# Designing a minibinder against a Mesorhizobium universal stress protein

The target was a universal stress protein from an unclassified Mesorhizobium.

Target sequence: MSYKSIIVNLAVDASPMPIVKVGIELAERFGARLIGLAAADVPTLVATGDGMVYEGEIMQIQRTEIEKRLAELRAEFERLVPASIFSEWGQAVCSPTRFLSISARSADLIVTGSEKGENVFR

Starting minibinder: GPFYKLELRPADDDEPPIEIIMKNPDVPIPGLPPGFARAFSVPIDNPLDLLAPDDDEPIPARYVDADGNVVDETVPRGAIKRLLARFLRRR

Co-folded model of the target and the binder:
């Protein structure tokens, strides 16, 4: 008998609580494993006009802040998820859409926040 | 690919909607519109109530039909739970 799996996809700029709570309820109801995912990329700064180039120092500061936020999300996920649920965690400093696409291949269901202003209907 | 999206819209405008993504089902789900509906949007005061016991209380739903038209109609709330069970029930 194989377990079903649920991804909860967490955004670095939002509270994880609403997404994780839905994932927990589904995992408890159906006996599924729960996988926490979080990712964010460092913005690529591009020279505009006469060749201005943004400094790598700014990118390193942003990377450090992202890594700190990912660690906070992991800690909150681990705090919220009951021990009775088999859970896993995955994080990356990369495009959240790309990380989810790769990770979702093995998942049966994904819970994620809807982006503000984006219409699910197109 | 063929994915089925369920959007849960909280009554509180300050709370962001929650999206649940599943593979498109092979088999019709009782109480949901037939055909190739790929996205549903339903209002729900508390997303955790999605899994509450019973009922077939009609709730508004908005979806896109196979021709790409936006359709508004009601569906039984229990049909949403049956949709989720389709993808998560252990065999």
């Amino acid at each position: 008998m194989s377990y079903k799996s649920i991804i909860v996809n967490l955004a670095v700029d939002a509270s994880p609580m609403p997404i994780v709570k839905v994932g927990i309820e589904l995992a408890e109801r159906f006996g599924a494993r729960l996988i926490g995912l979080a990712a964010a990329d460092v913005p690529t700064l591009v020279a505009t006009g006469d060749g201005m180039v943004y400094e790598g120092e700014i990118m390193q500061i942003q990377r450090t802040e992202i890594e700190k936020r990912l660690a906070e999300l992991r800690a909150e996920f681990e705090r919220l998820v009951p021990a009775s649920i088999f859970s896993e965690w995955g994080q990356a400093v990369c495009s959240p859409t790309r990380f989810l696409s790769i990770s979702a291949r093995s998942a049966d269901l994904i819970v994620t926040g809807s982006e503000k202003g984006e219409n699910v209907f197109r | 690919g063929p994915f089925y999206k369920l959007e849960l819209r909280p009554a509180d405008d300050d709370e962001p909607p929650i999206e649940i993504i599943m593979k498109n089902p092979d088999v019709p789900i009782p109480g949901l519109p037939p055909g190739f509906a790929r996205a549903f949007s339903v209002p729900i005061d508390n997303p955790l109530d999605l899994l509450a016991p019973d009922d077939d209380e009609p709730i508004p739903a908005r979806y896109v039909d196979a021709d790409g038209n936006v359709v508004d109609e009601t569906v039984p709330r229990g049909a949403i739970k049956r949709l989720l069970a389709r993808f998560l029930r252990r065999r």

Nothing here was measured at the bench: the structures and all effects on binding were computed predictions.

## The helix and the edge strand

Trial 1 changed the binder's R to K at position 62, F to L at 87 and L to V at 88. R62 had rested on target F121. In the helix, F87 had grazed target K4 and D108, while L88 had nestled among target I6, L26, F30 and L109. Assessed together, the changes gave a binder predicted to underperform the starting design, which stayed the running best.

K62 still met target F121, and L87 grazed target D108 and L109. V88 touched target K4, F30 and L109 but no longer I6 or L26, and binder L84 gained contact with target F30. Valine may have been too short for this hydrophobic patch, though no change was isolated.

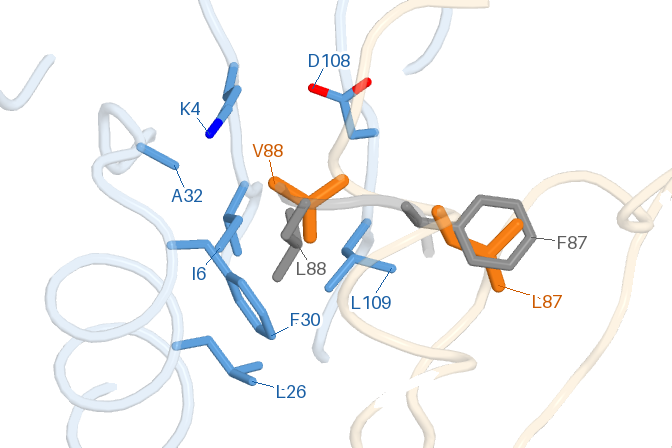
L to V at 88 and F to L at 87 near target I6, L26, F30 and L109, with old side chains gray, new ones orange and target residues blue. Dashes in these pictures mark polar contacts in a single prediction; the text counts only contacts that most of the models share.

Trial 2 changed L to R at position 84, a helix residue that had lightly brushed target L26, F30 and L109. Here's what that did to the binder: it sharply lowered predicted affinity. The variant could not be placed reliably on the target, probably because a long, charged side chain was costly to bury among nonpolar neighbours.

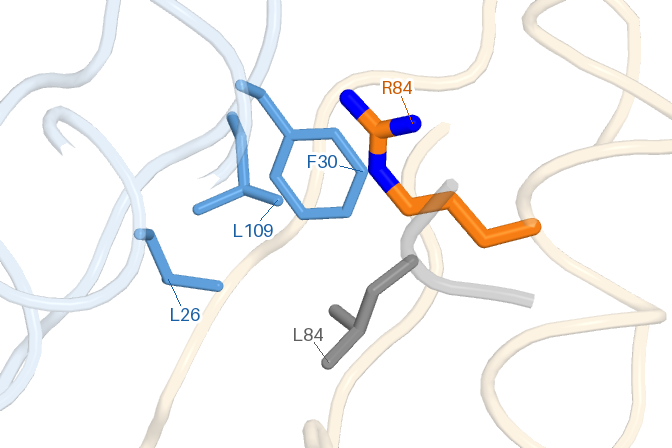
L to R at 84, overlaid on the earlier design's pose beside target L26, F30 and L109.

Trial 3 changed I to A at position 18, in strand 2, the binder's edge strand that paired with the target's backbone. I18 had leaned on target P18 and I19. The prediction: a far worse binder. No dependable bound arrangement emerged, suggesting that the strand needed more hydrophobic support here than a methyl group could give.

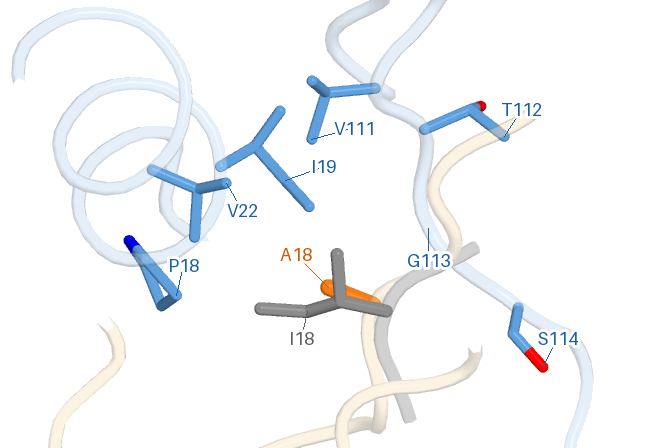
I to A at 18, with target P18, I19, V22 and V111.

## Strand 3 and the loop after it

Trial 4 changed P to D at position 43, a strand 3 residue with no lasting target contact. Relative to the running best, predicted binding improved, and D43 was carried forward. The aspartate made no lasting contact either, although binder L84 now settled against target F30. Replacing proline restores a backbone NH and may have relaxed the strand, but the contacts offered no direct explanation.

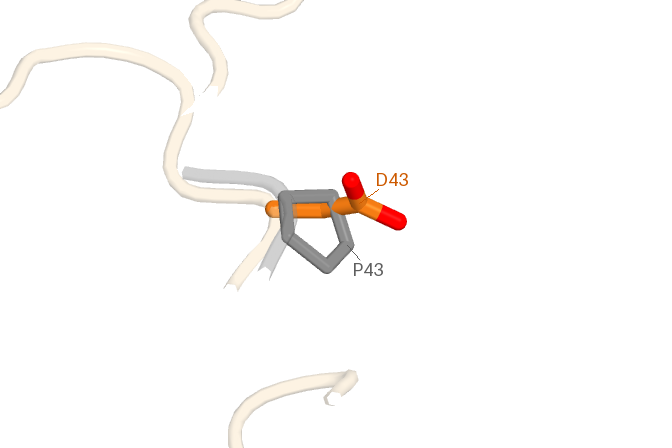
P to D at 43, with no target residue near enough to draw.

Trial 5 changed L to A at position 48, a loop residue that had lain against target K21 and V22. This was predicted to help binding, and A48 joined the running best. Alanine only skimmed target K21, V22 and E25. Perhaps leucine had crowded this partly charged rim, since extra packing could not account for the gain.

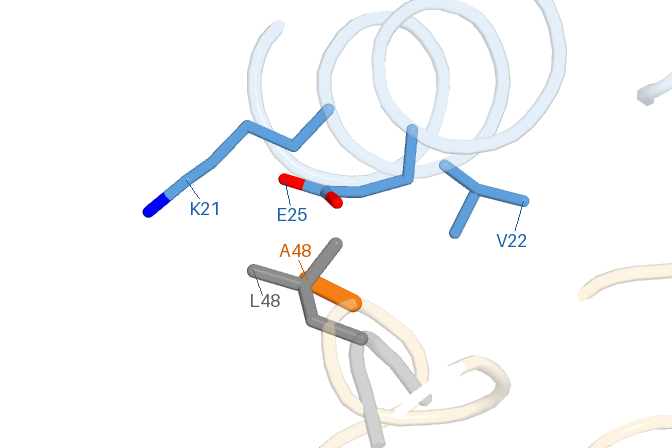
L to A at 48, next to target K21, V22 and E25.

## Strand 1 and the helix end

Trial 6 changed K to E at position 5, A to E at 85 and R to E at 90. K5 had made no consistent contact, A85 had touched target F30, and R90 had lain against target M1 and Y3, hydrogen bonding to the latter. In the model, this binder fell far short of the running best.

E5 grazed target R122, E85 stayed on target F30, and E90 merely brushed target K4. Binder E7 lost target V120, and binder L84 lost target F30. Placing a carboxylate against an aromatic ring or giving up the arginine's contacts could each have hurt, but the trial did not separate them.

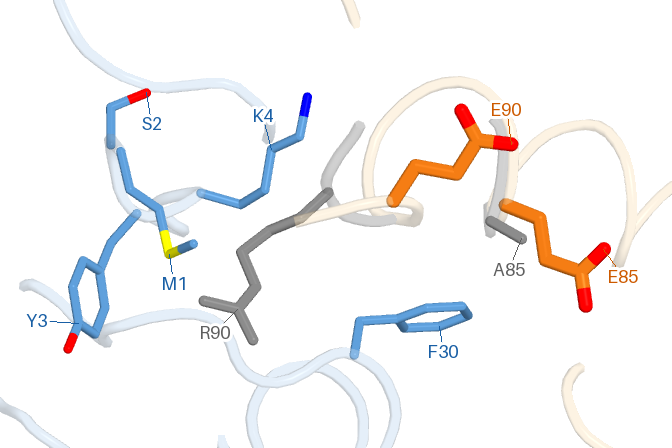
R to E at 90 and A to E at 85, with target M1, Y3, K4 and F30.

Trial 7 changed F to L at position 3, in strand 1, where phenylalanine had not consistently reached the target. This left predicted affinity about the same, and F3 stayed. Leucine made no regular contact either. Binder E19 stopped resting on target S114 and binder R90 on target M1, apparently at little cost.

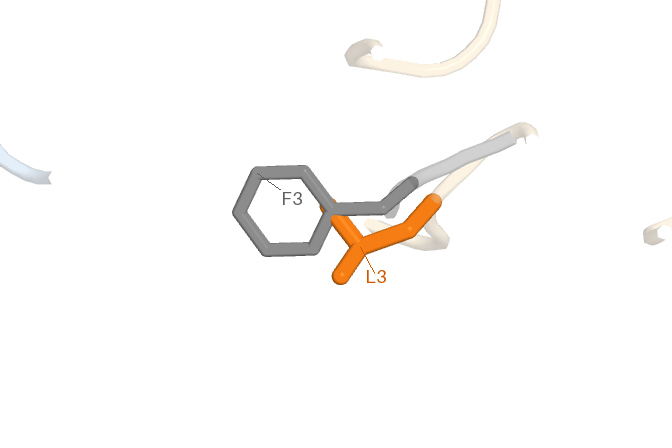
F to L at 3, with no target residue within drawing range.

## The edge strand and the loop on the target's helix

Trial 8 changed I to L at position 18, where isoleucine had covered target P18 and I19. The computed result: no real change in binding, so I18 remained. Leucine covered the same residues. Taken with the alanine variant, this suggested that hydrophobic bulk mattered more here than the exact branching.

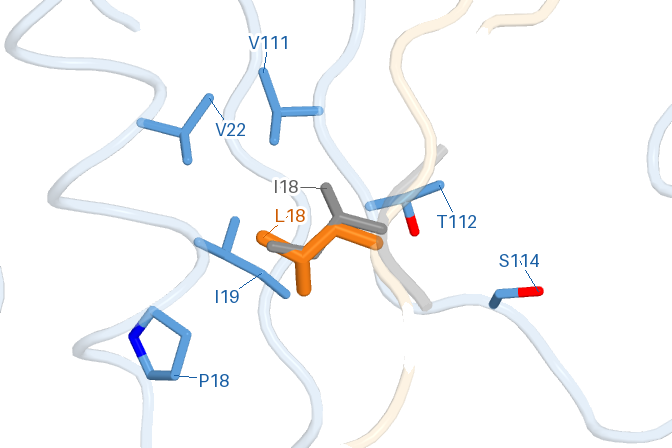
I to L at 18, facing target P18, I19 and V22.

Trial 9 changed L to Y at position 51, a loop residue that had sat against target E25, L26 and R29. Against the running best, modelled binding deteriorated. Tyrosine kept target L26 and R29 but lost E25. Binder E7 also came off target V120, L84 off target F30, and K81 moved away from the like charge of target R29. The larger ring may have nudged the interface apart, outweighing any relief from repulsion.

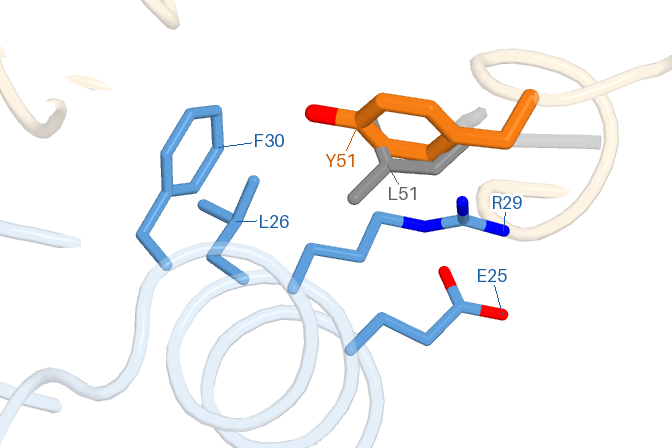
L to Y at 51, alongside target E25, L26, R29 and F30.

Trial 10 changed I to L at position 21, whose backbone had hydrogen bonded to that of target I110. The change looked binding-neutral in the prediction and was not kept. Leucine preserved the bond and added packing against target I110, while binder K23 gained hydrogen bonds to the backbone of target A104 and R105. This position probably contributed mainly through its backbone, which either residue could supply.

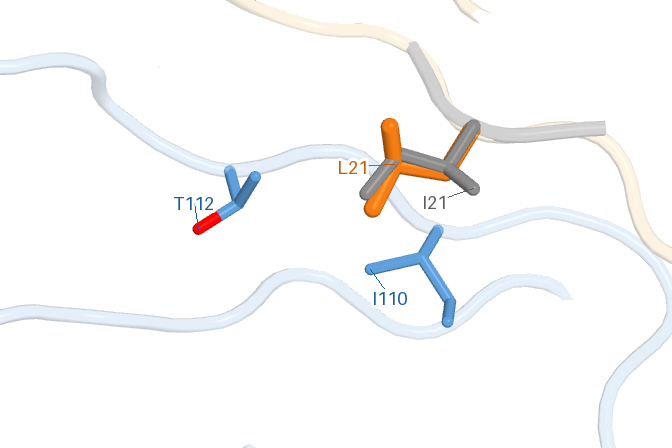
I to L at 21, near target I110 and T112.

## The binder's sheet and the target's strand and tail

Trial 11 changed Y to F at position 4, V to E at 27 and F to M at 40. Y4 in strand 1 and V27 in a loop had lacked stable target contacts, and F40 in strand 3 had just brushed target F121. Once assessed, the binder was predicted to outperform the running best by a wide margin, and all three changes were carried forward.

F4 and E27 still lacked stable contacts, and M40 only brushed target F121. Binder M22 lost target L109, and binder R91 came near the like charge of target K4. None of this explained the gain. An effect on the binder's own fold was possible, but no single change could be credited.

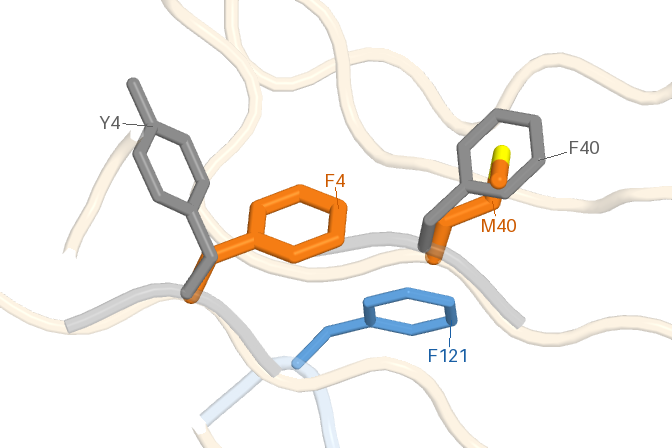
F to M at 40 and Y to F at 4, with target F121.

Trial 12 changed I to L at position 20, an edge strand residue that had pressed on target L109. Here's what that did: it kept expected affinity roughly level, and I20 stayed. Leucine met target V111 instead, while binder L51 gained target E25 and binder R62 lost target F121. It seemed to be an even trade of hydrophobic partners.

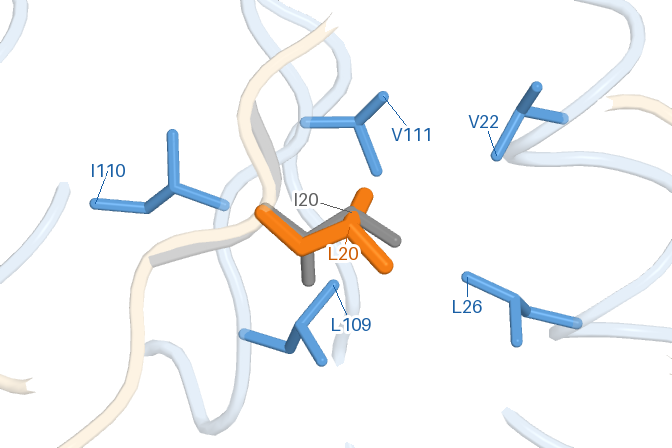
I to L at 20, among target V22, L26, L109 and V111.

Trial 13 changed E to S at position 7, in strand 1, where glutamate had lain against target V120. The model's verdict: a much worse binder. Serine still touched that valine, and binder P47 and L51 gained target V22 and E25 respectively. Binder E19, however, now sat near the like charge of target E118. That repulsion or serine's shorter reach may have contributed, though the contacts did not clearly explain so large a drop.

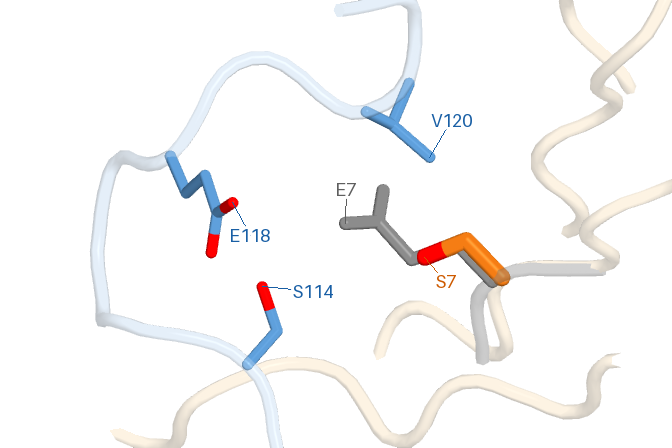
E to S at 7, with target S114, E118 and V120.

Trial 14 changed A to F at position 39, a strand 3 residue that had fitted against target V120 and F121. Relative to the running best, predicted binding declined. Phenylalanine touched both residues, binder V70 gained target F121, binder L51 gained target E25, and binder R91 left the vicinity of target K4. But binder K5 and E7, both on target V120 in the running best, lost it. The ring probably propped the target's tail away from strand 1.

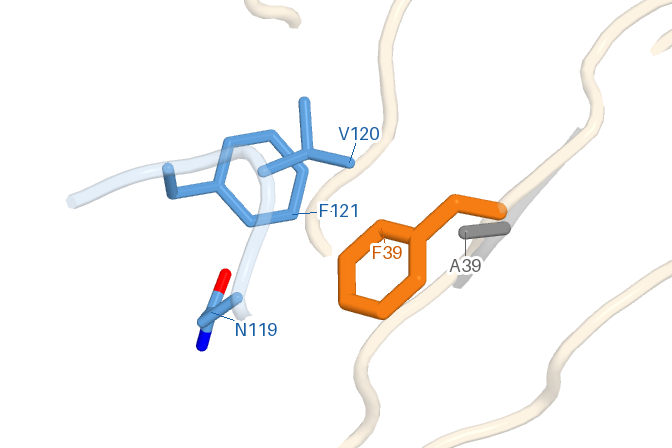
A to F at 39, beside target N119, V120 and F121.

Trial 15 changed E to R at position 7, E to I at 19 and I to V at 20. E7 had touched target V120, E19 had rested on target S114 and paired backbones with target T112, and I20 had met target L109. The resulting binder was predicted to underperform the running best severely.

The pose shifted. Binder R7 and K5 formed salt bridges with target E115, I19 kept its backbone bond and touched target T112 and E115, and V20 held target L109. Binder F3 and I18 gained target F121 and V22 respectively. Meanwhile binder K5 and A39 lost target V120, and binder P17 lost its backbone bond to target S114. The new salt bridges apparently could not offset the disturbed strand pairing and tail packing, whichever change was responsible.

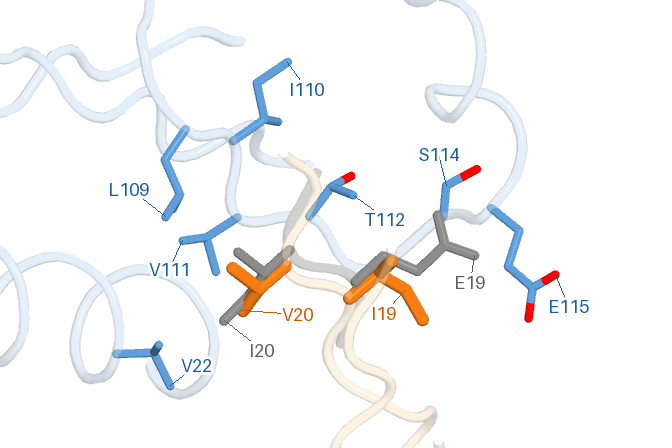
E to I at 19 and I to V at 20, with target L109, T112, S114 and E115.

Trial 16 changed I to W at position 20, where isoleucine had rested on target L109. This was predicted to hurt binding badly, and no trustworthy complex emerged. Since leucine had been tolerated, the likely problem was size, with too little room for an indole beside the paired strands.

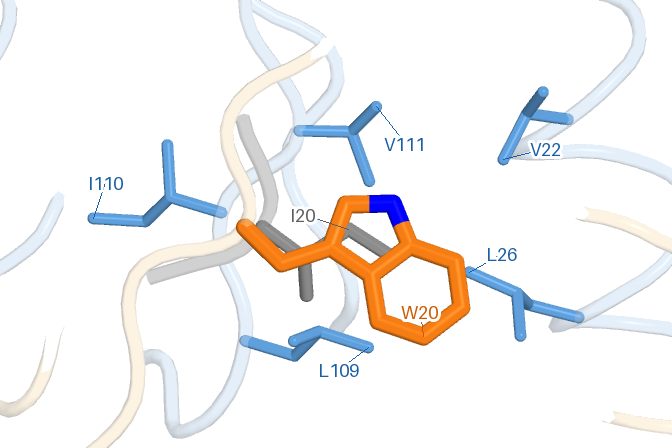
I to W at 20, among target V22, L26, L109 and V111.

## The whole interface

The overall best came from trial 11 and was predicted to bind far better than the start, with a confidently modelled interface. It carried Y to F at position 4, V to E at 27, F to M at 40, P to D at 43 and L to A at 48.

Final sequence: GPFFKLELRPADDDEPPIEIIMKNPDEPIPGLPPGFARAMSVDIDNPADLLAPDDDEPIPARYVDADGNVVDETVPRGAIKRLLARFLRRR

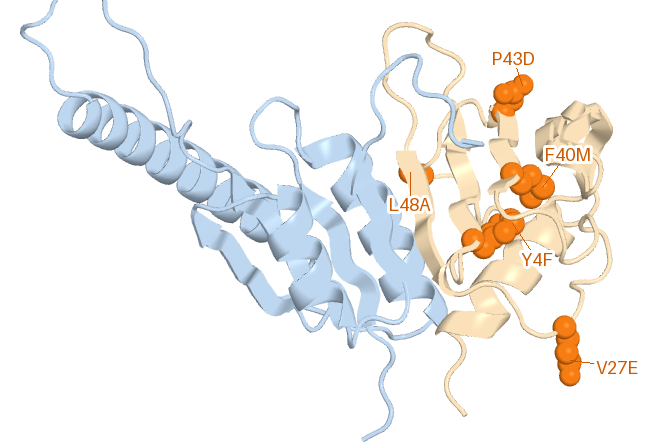
The final complex, with the target pale blue, the binder pale orange and side chains that differ from the start as orange spheres.

The predictions favored an edge strand whose backbone at binder positions 17, 19 and 21 paired with target S114, T112 and I110, supported by isoleucine or leucine at 18 and 20. Around target L26, F30 and L109, they favored designs retaining binder L51, L84, A85 and L88. The target's V120 and F121 were best accommodated with a small residue at binder position 39 and glutamate at 7, alongside K5, R62 and V64. Binder D14 added a salt bridge to target K116, though it was never varied.

The changes to avoid were alanine at 18, serine at 7, arginine at 84 and large aromatics at 20, 39 or 51. The predicted gains came from the margins, including a smaller residue at 48 and aspartate for proline at 43, with the central strand pairing and its hydrophobic anchors left in place.